# Side-chain recognition between a minibinder and a DNA alkylation repair protein

The target was a DNA alkylation repair protein, or one domain of it: MAEIKRSSKAEEILSQINSNTKLGDLRKIAKDIKKDHELAMELWSSEEFPLRLLAILIMDKKLLTEDVLNKLDKDMQTHPISERNNLMDWLMANHLTKDKKKIALLESWENSPSSLQRRAFWYYQGRLRWTGKTPTDNTAYLLSALEANIAQEEPEVQWAMNFTAGWIGVYDEKNRARCIKLGEKTGLYKDEKVSKGCTPNYLPEFITIEVNKRSNL

The starting design was an 88-residue minibinder: MKLAEYYENYRKKFGYDPEEMSEEEKSKLLNNVAFKRYKKEIEERAGEFTEEELQEALDALEDVYDQNMPADEEDIIKDFEEFEKKFL

The two are predicted to dock like this:
Amino acid sequence: MAEIKRSSKAEEILSQINSNTKLGDLRKIAKDIKKDHELAMELWSSEEFPLRLLAILIMDKKLLTEDVLNKLDKDMQTHPISERNNLMDWLMANHLTKDKKKIALLESWENSPSSLQRRAFWYYQGRLRWTGKTPTDNTAYLLSALEANIAQEEPEVQWAMNFTAGWIGVYDEKNRARCIKLGEKTGLYKDEKVSKGCTPNYLPEFITIEVNKRSNL
Amino acid sequence: MKLAEYYENYRKKFGYDPEEMSEEEKSKLLNNVAFKRYKKEIEERAGEFTEEELQEALDALEDVYDQNMPADEEDIIKDFEEFEKKFL
């Protein structure tokens, strides 16, 4: 297939955006553009992280079928871990959690062959606890799945599974000890060094610290 | 209390020294602290909302959180204060 030249609008945007461009700047550009799927695909084709963040803001949500999402997943997999997880989280925030059909797709990804999609499933489940939007109570199922599978998962999926176990443990007093024991048994993140602004991911520490913060405010 | 003052008090209470933190770390902390504050306030005032209004407020709060990483601290404060004016 012959390479198609980008439009003048796409070239202008590419010249403005670099690794120092902040999300607020991208949001301002997106607000001026509103919705332009053709432009979104031109920006996405650059393969550059900030341009793909902008593309997500202006693409047409009606075009995000399961097949399209699988293609976007393969594209995101070409990025370093921090970038692809950020892109998927951005896609989740702007599109995937915004309607029932897309939420059903998220919920279908528990056993996807894509680690990025399995991570999205678990992250969504944790977000429901963290934000107080827990639907039908599936906590017992999730805890059993965590206990069975977290140790064998890919690191990015382990992170989302641990996030979910942590927020279950913080808000669900009946299951708190079970979540703490999961962390003790697996040892995941036990020796992780964290910056001053972050709570450790090791579940016994995470749960204790976050519960204390909420008790002291 | 203004969000900036609340955040400063939070940092002092829990020992977060801005001189030991990167700009990214500071932005993440502020975003998390703001989200936690306003979620608690919505929940404490839940009786003032219909179920639809409560869901709309929680959805809007989550959107502010999601749209601010990475962002400057001033932008984060502005977005959460606009949220507060609209929903609280």
């Amino acid at each position: 297939m012959a390479e198609i030249k980008r439009s003048s609008k796409a070239e202008e945007i590419l010249s403005q955006i670099n690794s120092n461009t902040k999300l607020g700047d991208l949001r301002k550009i997106a607000k001026d553009i509103k919705k332009d799927h053709e432009l979104a695909m031109e920006l996405w084709s650059s393969e550059e992280f900030p341009l793909r963040l902008l593309a997500i803001l202006i693409m047409d949500k009606k075009l995000l079928t399961e097949d399209v999402l699988n293609k976007l997943d393969k594209d995101m997999q070409t990025h370093p871990i921090s970038e692809r997880n950020n892109l998927m989280d951005w896609l989740m925030a702007n599109h995937l959690t915004k309607d029932k059909k897309k939420i059903a797709l998220l919920e279908s990804w528990e056993n996807s062959p894509s680690s990025l999609q399995r991570r999205a499933f678990w992250y969504y489940q944790g977000r429901l606890r963290w934000t107080g939007k827990t639907p039908t109570d599936n906590t017992a199922y999730l805890l059993s799945a965590l206990e069975a599978n977290i140790a064998q998962e890919e690191p990015e999926v382990q992170w989302a599974m641990n996030f979910t176990a942590g927020w279950i443990g913080v808000y669900d007093e009946k299951n708190r000890a079970r979540c703490i024991k999961l962390g003790e048994k697996t040892g995941l993140y036990k020796d992780e060094k964290v910056s001053k602004g972050c709570t450790p991911n090791y579940l016994p520490e995470f749960i204790t610290i976050e519960v204390n913060k909420r008790s002291n405010l | 209390m203004k969000l900036a003052e609340y955040y400063e008090n939070y940092r002092k209470k829990f020992g977060y020294d801005p001189e030991e933190m990167s700009e990214e770390e500071k932005s993440k902390l502020l975003n998390n602290v703001a989200f936690k504050r306003y979620k608690k306030e919505i929940e404490e005032r839940a009786g003032e909302f219909t179920e639809e209004e409560l869901q709309e407020a929680l959805d809007a709060l989550e959107d502010v959180y999601d749209q601010n990483m990475p962002a400057d601290e001033e932008d984060i404060i502005k977005d959460f204060e606009e949220f507060e004016k609209k929903f609280l």

All structures and effects on binding here are a model's predictions, presumably reasonable but not measured.

## The helix 1 edge and the acidic face of helix 3

The first candidate changed binder Lys13 to Asn, and predicted affinity held about level. Lys13, in helix 1, had rested against target Asn216 and hydrogen-bonded to its backbone. Asparagine made no lasting contact, suggesting that this link contributed little. The mutation was not kept.

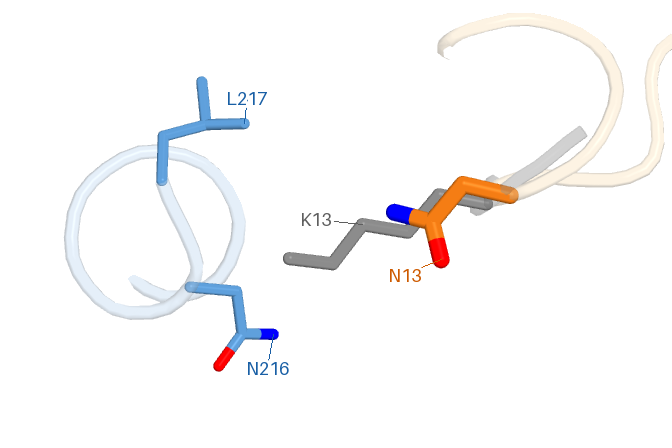
Lys13 to Asn, with the old side chain in gray, the new one in orange, and target Asn216 and Leu217 in blue. In every panel, a dashed line is a polar contact in that particular model; the text counts only contacts that most of the models share.

Mutating Leu58 to Trp and Asp66 to Phe, both in binder helix 3, was predicted to weaken binding greatly. Asp66 had touched target Ala93 and formed a salt bridge with target Arg127. Phenylalanine lay against the target's Arg127 and Thr131 but offered no countercharge. Leu58 had only grazed the target, and tryptophan found no steady partner, while helix 2 lost contacts with target Thr131 and Leu217. The missing salt bridge was a plausible cause, although neither mutation was tested alone.

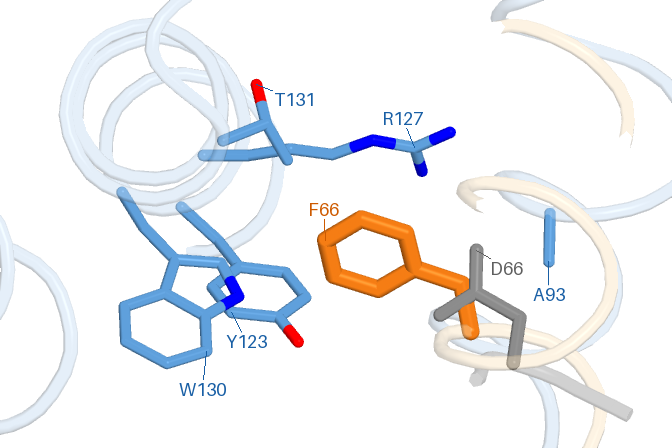
Asp66 to Phe, with target Ala93, Arg127 and Thr131.

With binder Asp63 changed to Pro, predicted affinity fell steeply. Asp63 had formed a salt bridge with target Lys98, and the mutant could not be placed reliably on the target. Proline lacks both the charge and the backbone amide hydrogen that helps hold a helix together, so either a lost ion pair or a distorted helix 3 could have been responsible.

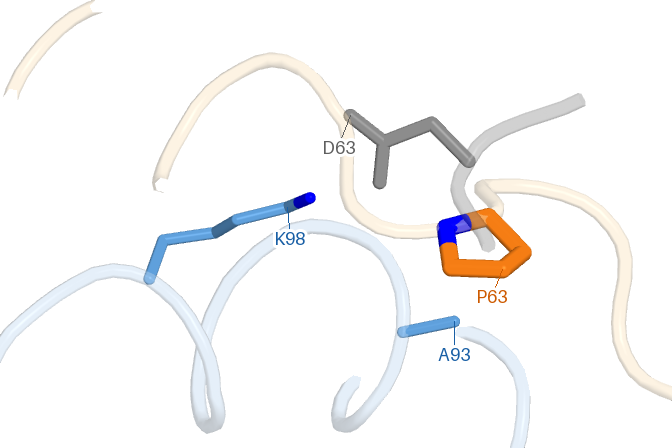
Asp63 to Pro, with target Ala93 and Lys98.

## Around target Trp130 and Thr131

A candidate carrying Phe35 to His and Lys36 to Glu in binder helix 2 came out about even with the starting design in the prediction. Phe35 had covered target Trp130 and Thr131, whereas histidine reached only Trp130. Lys36 had sat near the like charge of target Arg214; glutamate formed a salt bridge there and hydrogen-bonded to Trp130. Better charge pairing may have offset poorer packing, or both may have mattered little. Neither mutation was retained.

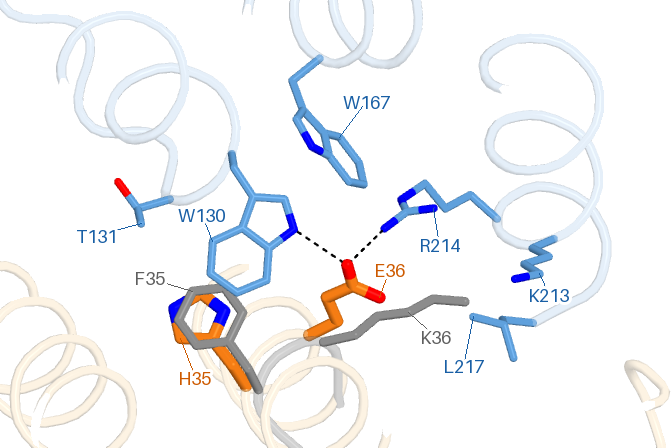
Phe35 to His and Lys36 to Glu, with target Trp130, Thr131 and Arg214.

Changing binder Glu62 to Lys gave a far poorer predicted binder. From helix 3, Glu62 had touched target Thr131 and paired with the target's Arg127 and Lys133. Lysine brought a positive charge to this already positive patch, and repulsion probably explained why the model found no dependable binding arrangement.

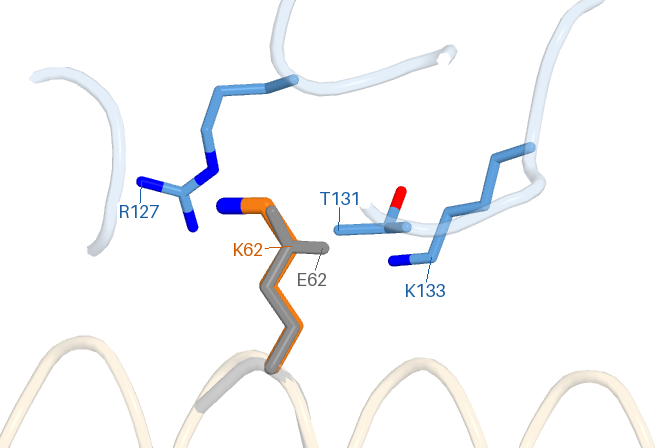
Glu62 to Lys, laid onto the earlier design's pose, with target Arg127, Thr131 and Lys133.

## The rim from target Ser195 to Leu217

Together, Tyr16 to Asp and Met21 to Glu, in the binder's first loop, were predicted to diminish binding. Tyr16 had lain against target Gly197 and hydrogen-bonded to target Lys213. Aspartate bonded instead to the target's Ser195 and Lys196 backbone, while position 21 had no stable contact before or after. The binder shifted, and helix 1 traded contacts at target Asn216 and Leu217 for bonds to Gly197. Losing the ring or adding negative charge could have contributed.

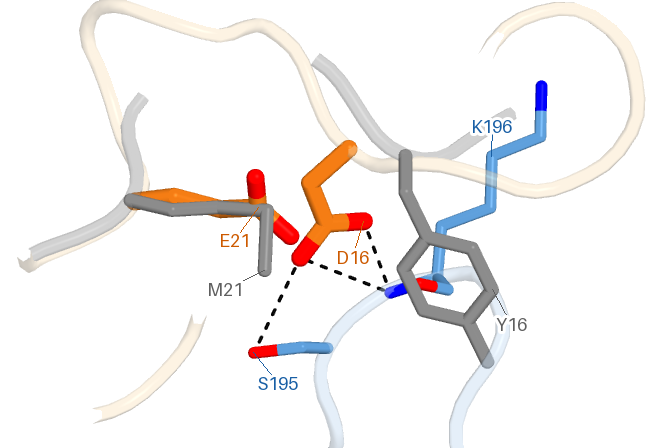
Tyr16 to Asp and Met21 to Glu, with the old binder laid onto the new pose beside target Ser195 and Lys196.

The binder mutations Lys13 to Leu and Lys40 to Val left predicted binding essentially unchanged. The lysines had hydrogen-bonded to the target backbone at Asn216 and Leu217, respectively, and neither nonpolar replacement held a contact. Such bonds may be worth little where water can replace them. The starting design remained the best design so far.

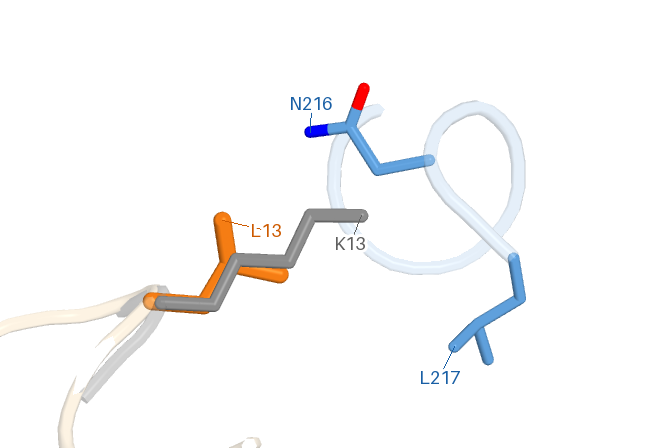
Lys13 to Leu, with target Asn216 and Leu217.

## Helix 3 between target Trp130 and Trp90

Predicted affinity dropped sharply when binder Tyr65 was mutated to Glu. The tyrosine ring had packed against target Trp130, and without it the model could not settle on a pose. A carboxylate is costly to remove from water and was probably a poor substitute against the largely nonpolar indole.

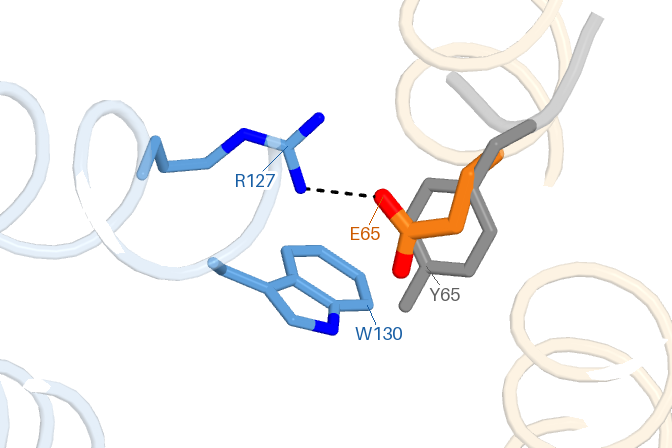
Tyr65 to Glu, with target Arg127 and Trp130.

Combining Glu62 to Asp with Met69 to Val made neither a better nor a poorer predicted binder. The shorter acid kept the salt bridge to target Lys133 but lost the one to target Arg127, and the pose shifted. Valine, like methionine before it, only brushed the target from the loop after helix 3. Set beside the lysine result, this suggested that charge mattered more than length at binder position 62. The pair was not adopted.

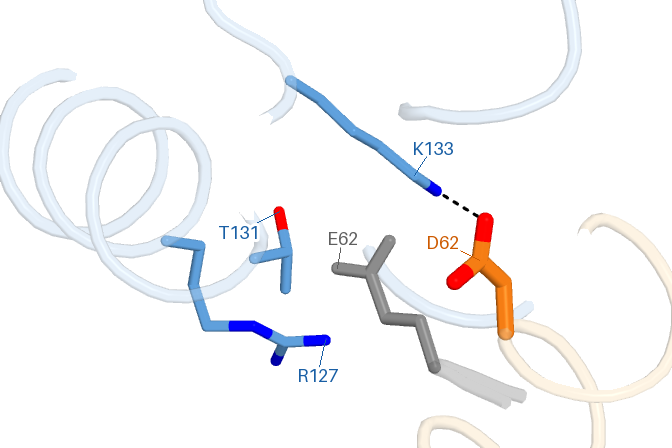
Glu62 to Asp, with target Arg127, Thr131 and Lys133.

The candidate with Phe35 to Leu and Gln67 to Asp came out far behind in the prediction, with no trustworthy pose. Binder Gln67 had fitted against the target's Arg27 and Trp90 and hydrogen-bonded to its Asn94. Aspartate may have been too short or too charged for that site, and leucine offered target Trp130 no aromatic ring. The loss could not be assigned to either mutation alone.

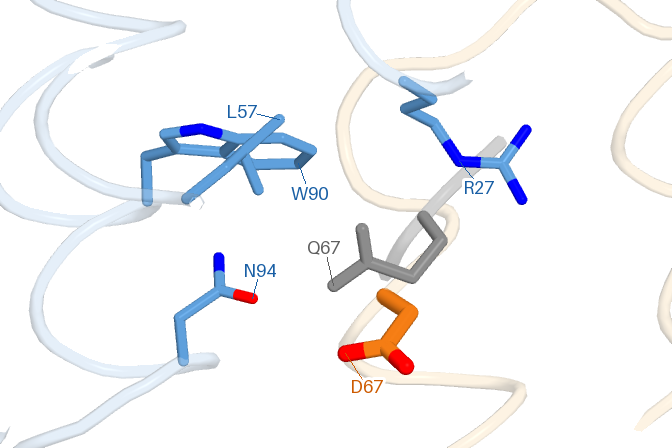
Gln67 to Asp, with target Arg27, Trp90 and Asn94.

## The periphery of the interface

Binder Ser22 to Thr, in the first loop, and Glu82 to Lys, in helix 4, were jointly predicted to boost binding. Neither position steadily touched the target before or after, so the contacts did not explain the gain. Both mutations were carried forward in the new best design so far.

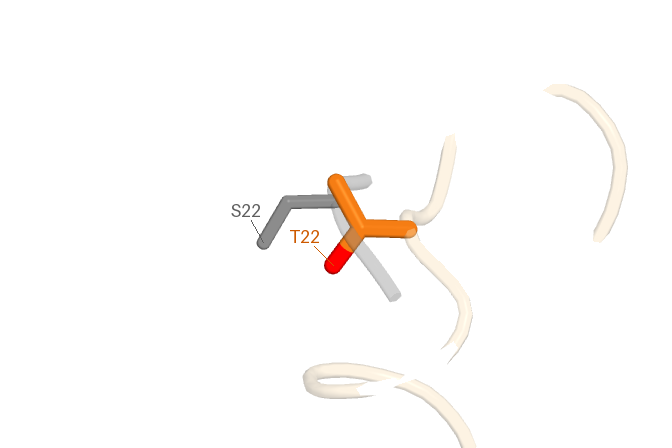
Ser22 to Thr, with no target residue near enough to draw.

## The Trp130 patch and the Ser195 loop of the target

On that background, binder Tyr65 was changed to Phe and Asp75 to Thr, and predicted affinity rose. Phenylalanine kept the packing against target Trp130 and also met target Arg127, which suggested that the ring mattered and the hydroxyl was dispensable. In helix 4, threonine just reached target Arg27, where aspartate had made no steady contact. Elsewhere, binder Tyr16 and Met21 gained contact with target Cys198, while binder Asp59 lost its salt bridge to target Lys133. Both mutations were kept, though their contributions could not be separated.

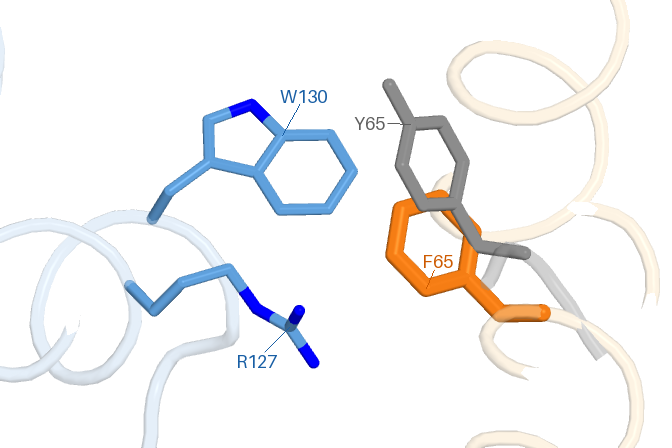
Tyr65 to Phe, with target Arg127 and Trp130.

Mutating binder Tyr16 to Asn and Lys36 to Leu made little difference to predicted binding. Asparagine gave up tyrosine's contacts with target Cys198 and Lys213 but hydrogen-bonded to the target backbone at Gly197. Lys36, which in the best design so far bonded to the target's Tyr171 and Trp130 backbone, gave way to a leucine resting on target Arg214 and Leu217. The exchanges may have roughly balanced, and neither was carried forward.

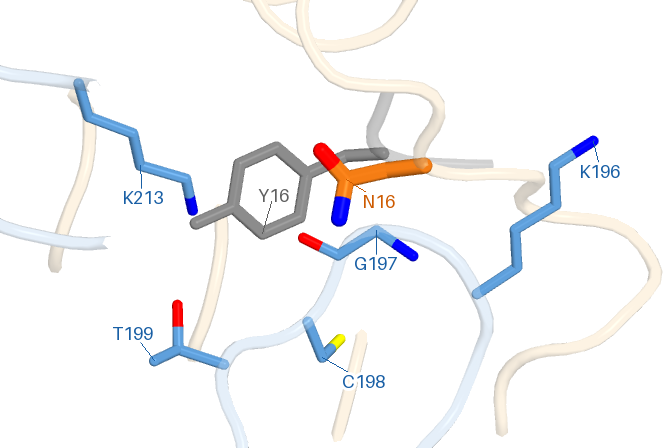
Tyr16 to Asn, with target Gly197, Cys198 and Lys213.

The single binder mutation Glu62 to Ala was predicted to diminish binding severely. Alanine touched target Arg127 and Trp130 in a shifted pose, but the salt bridges to target Arg127 and Lys133 were gone. Because removing the charge and reversing it were both costly, while aspartate had been tolerated, this site appeared to need an acid.

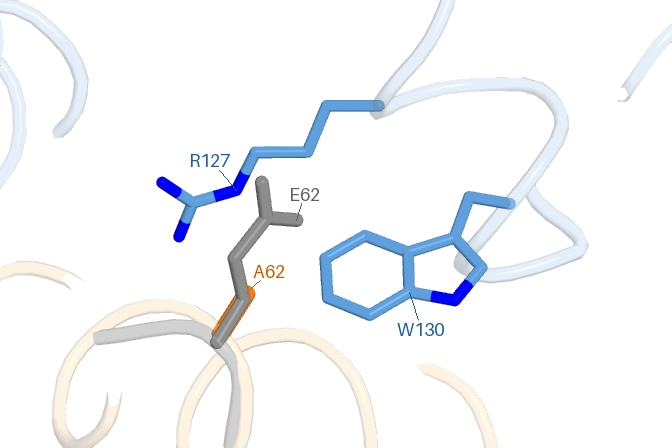
Glu62 to Ala, with the old binder laid onto the new pose beside target Arg127 and Trp130.

Met21 to Ile together with Lys36 to Gln produced a poorer predicted binder. Binder residue 21 moved from target Cys198 to Ser195. Glutamine kept a hydrogen bond to target Tyr171 but exchanged target Trp130 for Arg214, and binder Tyr16 lost its Cys198 contact and its bond to target Lys213. Other candidates had tolerated changes at position 36, so a disturbed first loop was a reasonable but unproven explanation.

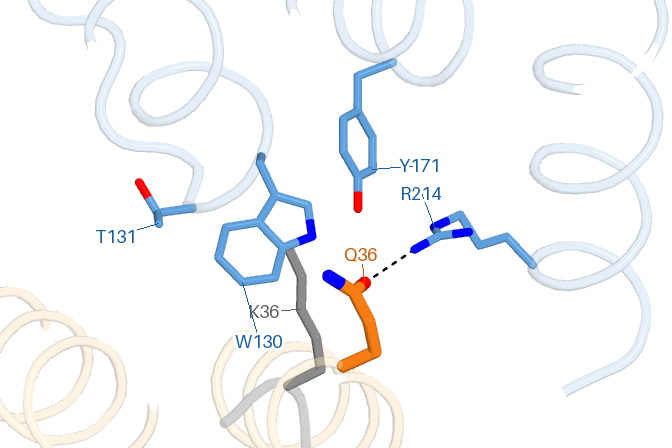
Lys36 to Gln, with target Trp130, Tyr171 and Arg214.

## The surface beside target Trp90

Changing binder Pro70 to Phe, in the loop after helix 3, was predicted to strengthen binding. Proline had rested on target Leu23, whereas phenylalanine reached the target's Leu53, Asn86 and Trp90, and binder Met69 also settled against Trp90. The larger ring probably buried more nonpolar surface, and removing proline may have let the loop adjust. This mutation was kept.

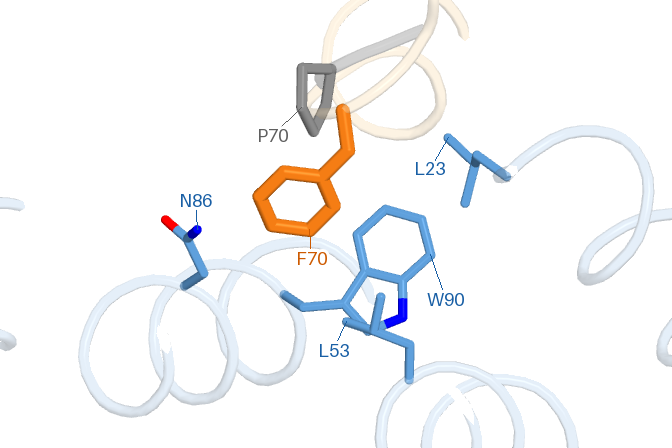
Pro70 to Phe, with target Leu23, Leu53, Asn86 and Trp90.

## The interface as a whole

The best design overall combined Ser22 to Thr, Tyr65 to Phe, Pro70 to Phe, Asp75 to Thr and Glu82 to Lys. It came out far ahead of the start in the prediction, with a confidently modelled interface.

Its sequence was: MKLAEYYENYRKKFGYDPEEMTEEEKSKLLNNVAFKRYKKEIEERAGEFTEEELQEALDALEDVFDQNMFADEETIIKDFEKFEKKFL

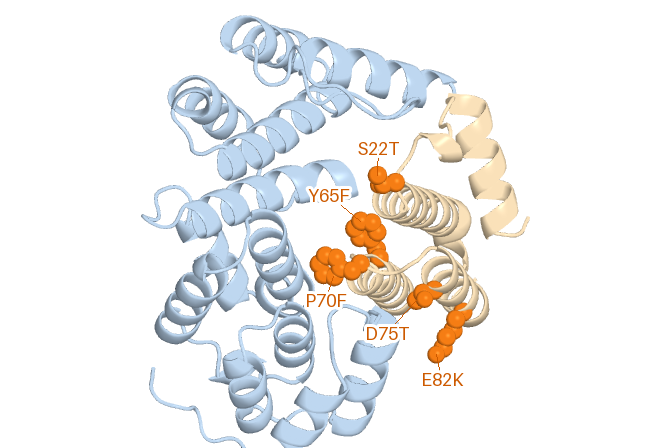
The final complex, with the target in pale blue, the binder in pale orange and the side chains that differ from the start as orange spheres.

The predictions favored a binder that met the target's positive charges with acids and its tryptophans with aromatic rings. The clearest evidence was for an acid at binder position 62, facing target Arg127 and Lys133, a ring at 65 against target Trp130, and phenylalanine at 70 beside target Leu53 and Trp90. Keeping binder Asp63, Asp66 and Gln67 also appeared favorable, though that rested on a proline substitution or on paired mutations. Binder positions 13 and 40, and in some pairings 16, 35 and 36, were more permissive. The predictions argued against removing or reversing the charge at 62, placing an acid at 65, or interrupting helix 3 with proline at 63.